The target is the effector binding domain of a bacterial transcription activator from the Bacteroidota/Chlorobiota group.

Target sequence: MEVRIVQLNSQPALSISVTCTFAELGNKFGEIYSEIGAYIKSNSIKAAGYPFGIYHSFSPEKIELEAGIPVEAGAAGEGRIKTMQTYGGKAANGTFTGHYDKLKEAWQLFAKLVDDEKHELNGPCFEVYVTDPEEEPDSSKWITELYTPVK

Starting minibinder: MKDEERNNLILTGFAKYAMELAKQGVSEAAFEDIMRKVYEKIDSLSPEEASELFDRLVEEELRRLEEESQ

Co-folded model of the target and the binder:
């Protein structure tokens, strides 16, 4: 994995924020994207990017997660589906290809490389899921982008 | 870089492993205990040291489970 510095553009998105346990994390991603996906379809909203997950907070017992899908400008949310703007600005980025069970090692390497380069962090780290597992059954081809905002 | 954002960056990878460990029989309570032990020391650990601690604690739990199954 190589770490590069990129400039990201803020995008409108629809998201759901949850507090969950570590064991619930995978199910929450599925529930959130299913709910937002159905909402987008029912309201003829156009998706404008790949699903993302933002890790706002960790404690030993819980995760504060915000997961969402970028959408066209002017889309409105409903209920727990909220409008938000994705991070705009400078970020460290690493690309991981492979099954999600290897994301542990990918994040560990990413965190080490970011730390080695002495970047000043500027917000919560996040993932972008470029590959939809339902559209690509070969997990060796799944692409996940790792990001952490930097100054 | 030893603030909350740095610590969360390090912890993200460990959180991603929870489902895989559950498939191997590690209970949620055992995983949370592992995370607590790492969390308690994380301000004083490099990312590599935190990974080594996490991996050692996971290995210990898997060995304990294997011994119980015999």
């Amino acid at each position: 994995m190589e770490v590069r510095i990129v400039q990201l553009n803020s995008q409108p998105a629809l998201s759901i924020s949850v507090t969950c346990t570590f064991a619930e994390l995978g199910n929450k991603f599925g529930e959130i994207y299913s709910e937002i996906g159905a909402y987008i379809k029912s309201n003829s909203i156009k998706a404008a990017g790949y699903p993302f997950g933002i890790y706002h907070s960790f404690s030993p017992e819980k995760i504060e997660l915000e997961a969402g899908i970028p959408v066209e400008a002017g889309a409105a949310g409903e209920g727990r589906i909220k409008t938000m703007q994705t991070y705009g600005g400078k970020a460290a980025n690493g690309t991981f290809t492979g099954h999600y069970d290897k994301l542990k090692e990918a994040w560990q390497l990413f965190a080490k490389l970011v730390d080695d380069e002495k970047h000043e962090l500027n917000g919560p780290c996040f993932e972008v899921y470029v590959t939809d597992p339902e559209e690509e059954p070969d997990s060796s081809k799944w692409i996940t982008e790792l990001y952490t905002p930097v100054k | 870089m030893k603030d909350e954002e740095r610590n969360n960056l390090i912890l993200t990878g460990f959180a991603k492993y929870a489902m895989e460990l559950a498939k191997q029989g590690v209970s949620e309570a055992a995983f949370e205990d592992i995370m607590r032990k790492v969390y308690e020391k994380i301000d004083s650990l490099s990312p590599e040291e935190a990974s080594e601690l996490f991996d050692r604690l996971v290995e210990e739990e898997l060995r304990r489970l294997e011994e119980e199954s015999q």

All structures and outcomes here come from computer predictions, not from measurements.

Round 1. What does K16Y, in the binder's first helix, do to the starting design?

Result: Predicted binding is essentially unchanged, and the swap is not kept. Lys16 hydrogen-bonds to the target's Tyr55 and forms a salt bridge with its Glu127. Tyrosine hydrogen-bonds to both and reaches Trp107, which may offset the lost charge pairing.

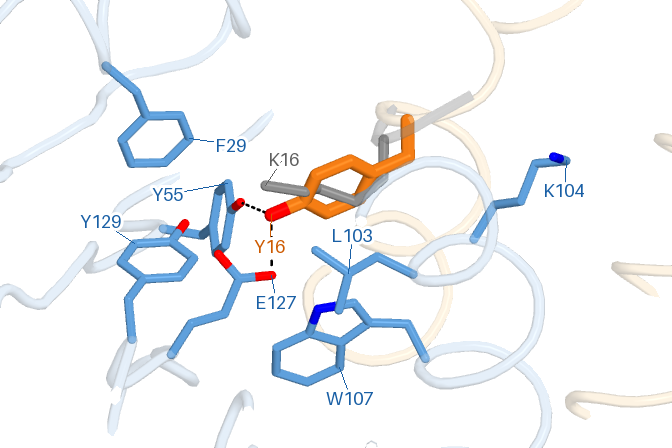
K16Y near Tyr55, Trp107 and Glu127, with the old side chain gray, the new one orange and target residues blue. Here and below, any dashes link polar atoms that lie close in one sampled model; the text goes by what most predictions agree on, which may be fewer bonds.

Round 2. How does the starting design respond to E5S + L9T + F54Y?

Result: Predicted binding is greatly reduced. The binder shifts position. Its Leu9 sits among the target's Trp107, Phe110, Ala111, Val114, Cys125 and Thr148, whereas the shorter, more polar threonine reaches only Trp107 and Ala111. Ser5 also loses the hydrogen bond to the target's Gly123 backbone. Underfilling the greasy pocket is a plausible cause, though no swap is isolated.

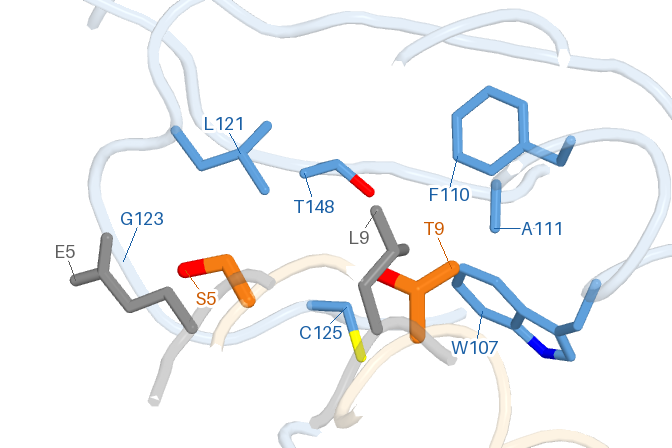
L9T and E5S beside target residues Trp107, Phe110, Ala111 and Leu121.

Round 3. What follows from E5H + F14Y + F54Y?

Result: Predicted binding stays about level, so the starting design remains. His5 keeps the hydrogen bond to the target's Gly123 and also touches Pro124. The tyrosines meet the target's Gln108 and Lys104 just as the phenylalanines do. F54Y alone therefore seems unlikely to explain round 2.

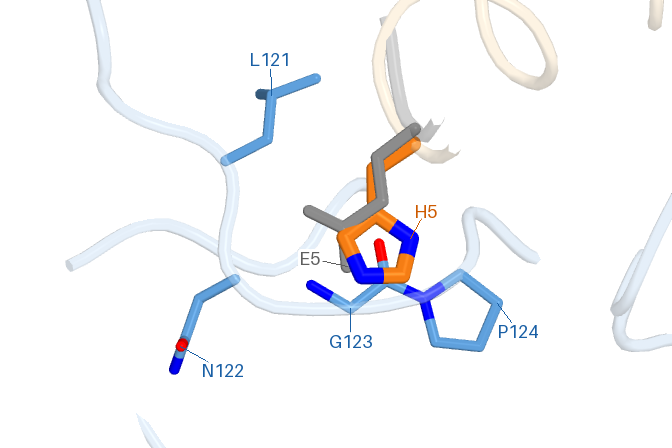
E5H against the target loop from Leu121 to Pro124.

Round 4. What about P47Y, in the binder's third helix?

Result: Predicted binding is reduced. Pro47 rests against the target's Ala111, Lys112 and Asp115. Tyrosine adds a hydrogen bond to the Gln108 backbone but loses Asp115, and some first-helix contacts loosen. The compact proline may let the binder seat better.

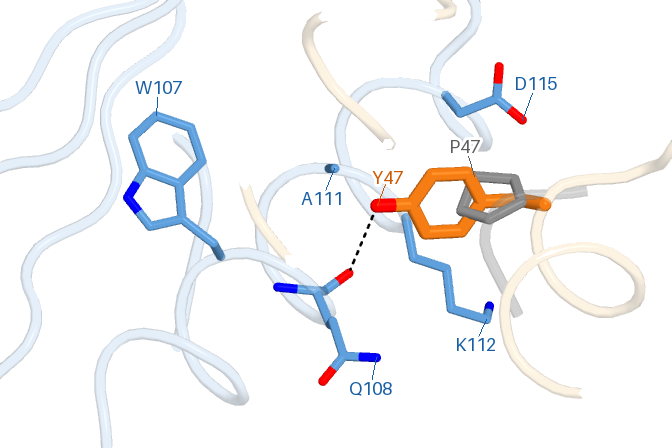
P47Y beside target residues Gln108, Ala111, Lys112 and Asp115.

Round 5. What happens with G13Q, in the first helix?

Result: There is no real change in predicted binding, and the swap is set aside. Gly13 only grazes the target, while glutamine lies against its Lys104, Trp107 and Gln108. The binder's neighbouring Phe14 and Ala15 each give up a contact, perhaps cancelling the gain.

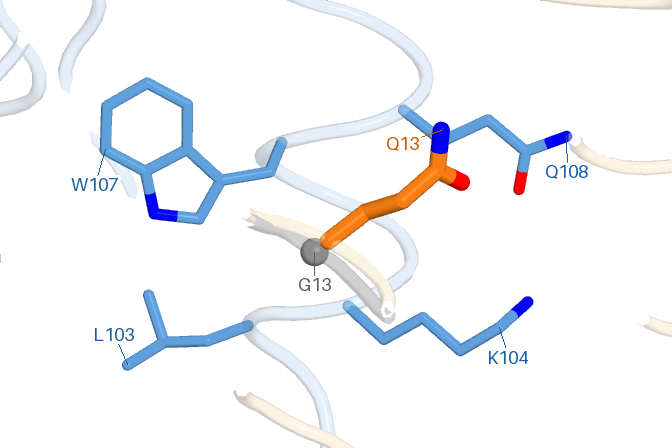
G13Q facing target residues Lys104, Trp107 and Gln108.

Round 6. How does I10F, in the same helix, fare?

Result: Predicted binding is sharply reduced. Ile10 just brushes the target's Ala111. Phenylalanine makes fuller contact there, and its backbone hydrogen-bonds to the target's Gln108, while the binder's Pro47 loses Asp115. These modest changes do not explain so large a drop.

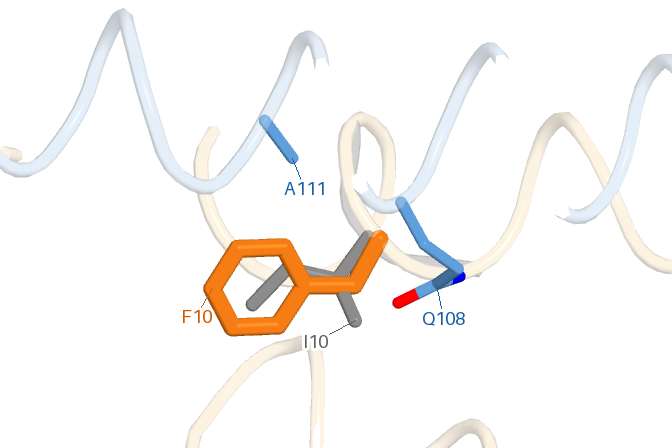
I10F near target residues Gln108 and Ala111.

Round 7. What is the effect of R6Y + K16M + E28I?

Result: Predicted binding is heavily reduced. The model cannot place the variant reliably. The swaps remove side chains that form salt bridges with the target's Asp115 and Glu127 and hydrogen bonds with its Tyr55 and Thr21. Losing these polar links together may be the cause, but their shares are unknown.

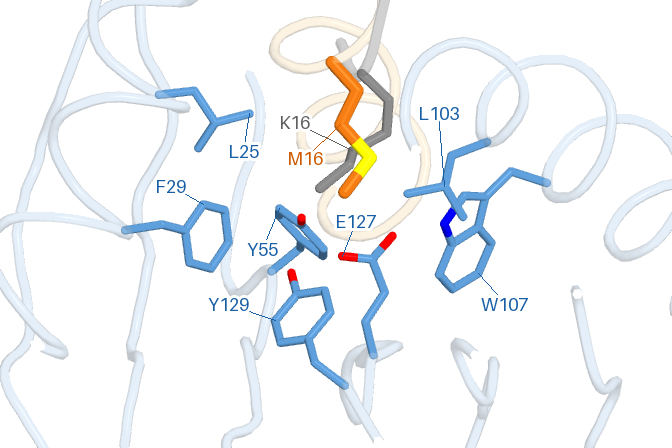
K16M laid onto the earlier pose, near target residues Tyr55, Leu103 and Glu127.

Round 8. Where does N8I + L9V + F14T lead?

Result: It leads to greatly reduced predicted binding. No dependable pose emerges. In the starting design, Asn8 touches the target's Phe58, Phe14 touches its Gln108, and Leu9 fills the pocket by its Trp107. As in round 2, a shorter, beta-branched residue at position 9 accompanies a large loss, although the other swaps could contribute.

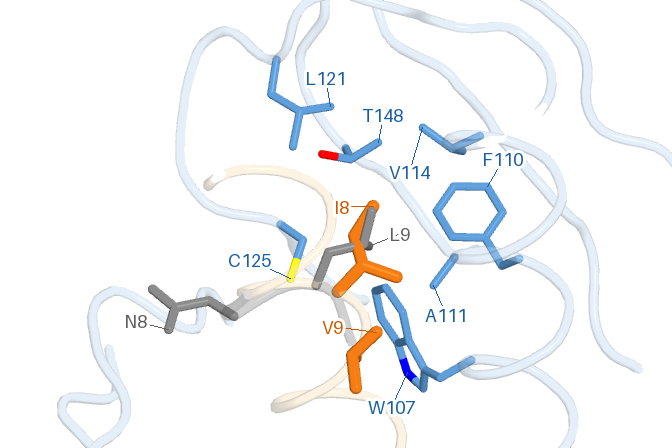
L9V and N8I laid onto the earlier pose, near target residues Trp107, Phe110, Val114 and Leu121.

Round 9. What does G13F do?

Result: Predicted binding is reduced by a wide margin. The binder's placement becomes uncertain. Position 13 faces the target's Lys104 and Trp107 and accepts flexible glutamine in round 5, so a rigid, bulky ring probably cannot fit the gap.

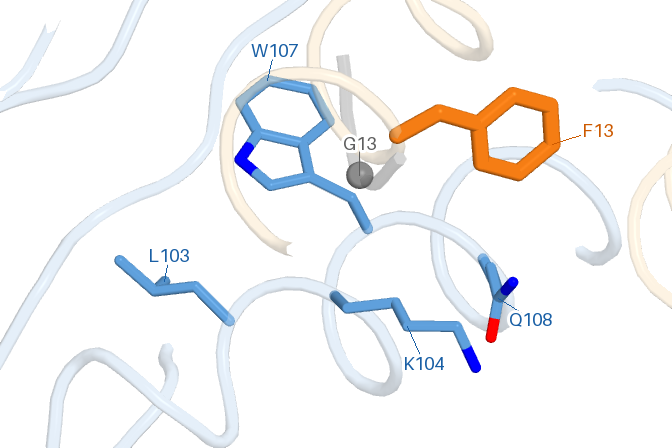
G13F laid onto the earlier pose, by target residues Leu103, Lys104, Trp107 and Gln108.

Round 10. And I10S?

Result: Predicted binding is again much reduced. The model finds no trustworthy arrangement. Ile10 has little contact with the target, yet both a larger and a smaller replacement are costly. It may support the binder's own fold, which the interface contacts cannot confirm.

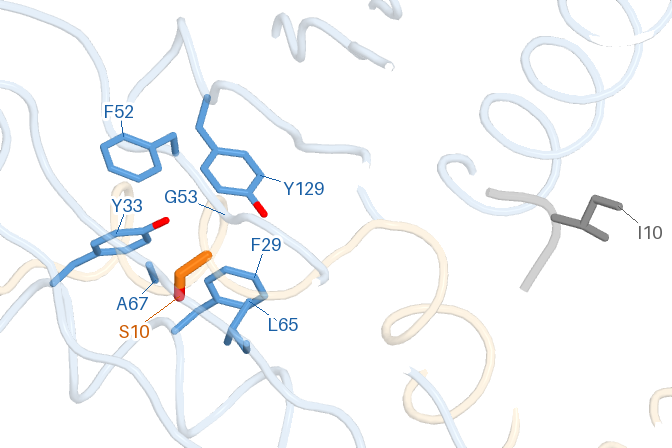
I10S laid onto the earlier pose, with target residues including Phe29, Tyr33 and Tyr129.

Round 11. What comes of E5Q + A15M + Y17K?

Result: The set leaves predicted binding about the same and is not kept. Gln5 preserves the hydrogen bond to the target's Gly123. Met15 extends beyond the target's Phe22 and Phe58 to Leu25, Tyr55 and Ile63, and Lys17 forms a salt bridge with its Glu105. Small contacts are lost elsewhere, and the additions bring no net benefit.

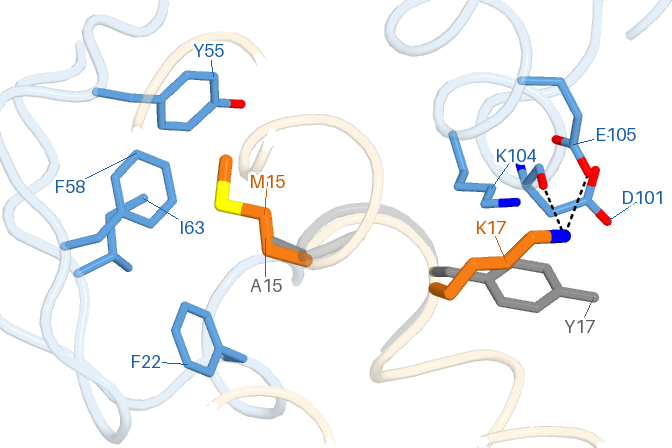
A15M and Y17K among target residues Phe22, Tyr55, Phe58, Ile63 and Glu105.

Round 12. How does T12V, in the first helix, compare with the starting design?

Result: Predicted binding is improved, making this the best design so far. Threonine and valine both nestle among the target's Tyr55, Phe58 and Trp107. Their shapes are similar, but valine has a methyl where threonine has a hydroxyl. Removing a polar group from this aromatic hollow probably explains the gain.

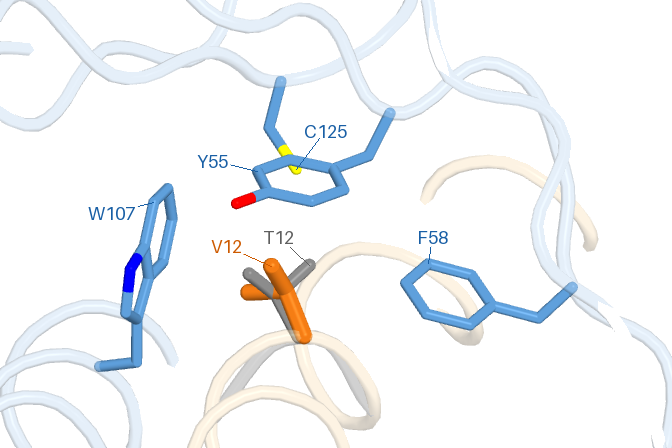
T12V among target residues Tyr55, Phe58, Trp107 and Cys125.

Round 13. With Val12 carried forward, what does E5N + K16H + Y17K do?

Result: Predicted binding is effectively unchanged, and none of these swaps is retained. Asn5 still touches the target's Leu121 and Gly123, without the hydrogen bond. Lys17 takes over tyrosine's contact with the target's Lys104. His16 hydrogen-bonds to the target's Tyr55 and Glu127, suggesting, like round 1, that hydrogen bonds can replace the salt bridge.

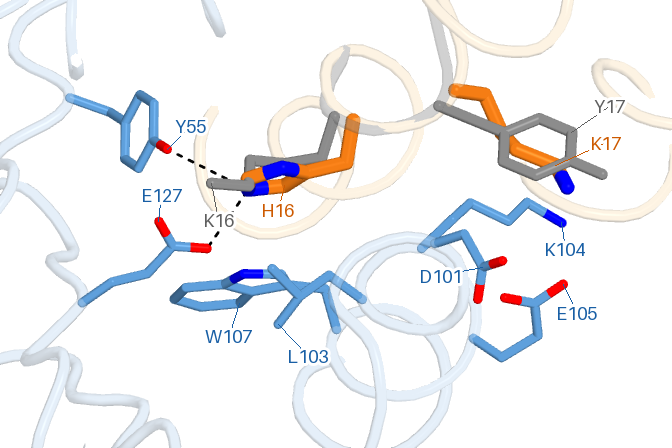
K16H and Y17K near target residues Tyr55, Lys104 and Glu127.

Round 14. How does L11M + Y17E + M35L affect the best design so far?

Result: Predicted binding holds steady, so that design stands. Met11 keeps leucine's contact with the target's Phe58. Leu35, in the second helix, stays against the target's Phe22 and adds Pro60. Glu17 forms a salt bridge with the target's Lys104, yet neither charge tried at position 17 accompanies a gain.

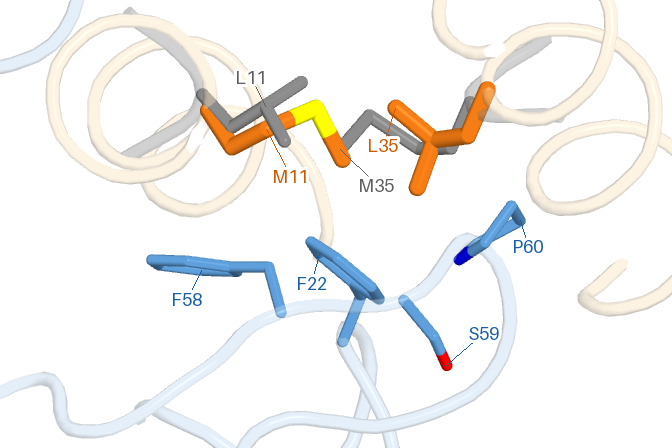
M35L and L11M beside target residues Phe22, Phe58 and Pro60.

Round 15. What happens when E5N + G13A + E32Q is added to the Val12 design?

Result: Predicted binding is improved, and this becomes the best design so far. Ala13 meets the target's Lys104, Trp107 and Gln108 with little bulk, and alanine generally stabilizes helices better than glycine. Gln32, in the second helix, removes a negative charge beside the target's Glu61 and hydrogen-bonds to its backbone. Asn5 behaves as in round 13, which shows no gain. That points toward the other two swaps, but neither is tested alone.

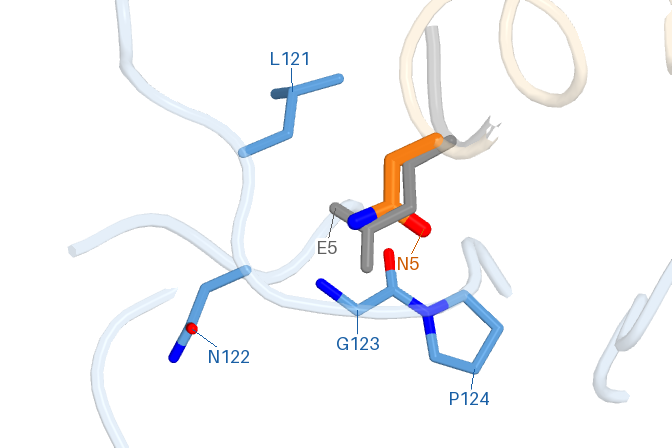
E5N beside target residues Leu121, Asn122, Gly123 and Pro124.

Round 16. Starting from that design, what does A18V + M19Y + F54E do?

Result: Predicted binding is severely reduced. The complex cannot be modelled with confidence. Ala18 and Met19 lie against the target's Phe22 and Gly26, where branching or a ring may crowd the surface. Glu54 replaces a ring that touches the target's Lys104 and could also support the binder's fold. Any of the swaps may be responsible.

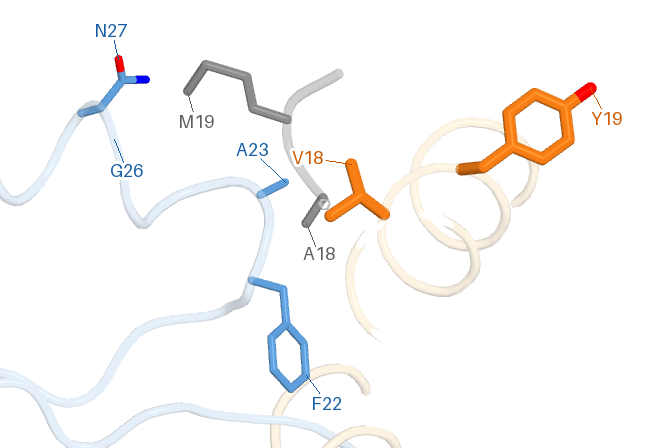
M19Y and A18V laid onto the earlier pose, near target residues Phe22, Ala23, Gly26 and Asn27.

The best design overall comes from round 15 and carries E5N + T12V + G13A + E32Q. Its predicted binding is greatly improved over the start, and its interface is modelled confidently.

Final minibinder: MKDENRNNLILVAFAKYAMELAKQGVSEAAFQDIMRKVYEKIDSLSPEEASELFDRLVEEELRRLEEESQ

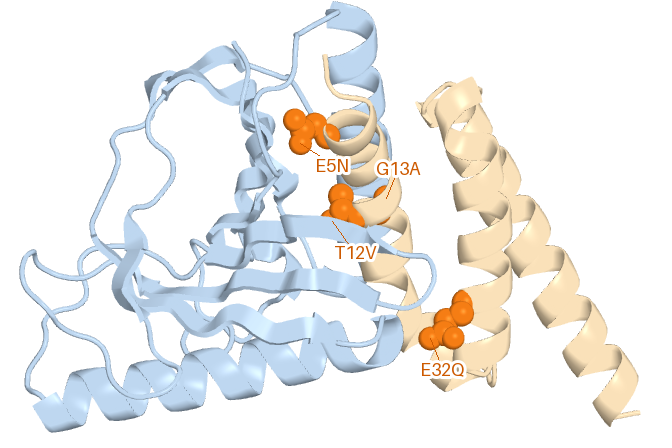
The whole final complex, with the target pale blue, the binder pale orange and the changed side chains as orange spheres.

For this target, the predictions favor a first helix with well-fitted hydrophobic side chains: Leu9 in the pocket by the target's Trp107 and Phe110, and Val12 among its Tyr55, Phe58 and Trp107. Alanine suits binder position 13, while position 16 appears to need a hydrogen-bonding partner for the target's Tyr55 and Glu127. Binder positions 5 and 17 are more permissive.

In the favored design, the binder's Ala15, Ala18, Phe31 and Met35 cover the target's Phe22, and neutral Gln32 sits beside its Glu61. The binder's Pro47, Phe54 and Asp55 hold the target helix running from Lys104 to Asp115.

The predictions argue against replacing the binder's Ile10 or putting an aromatic ring at position 13 or 47. Less certainly, since these swaps come in groups, they discourage shortening Leu9, removing several polar links at once, adding bulk at positions 18 and 19, or putting an acid at position 54.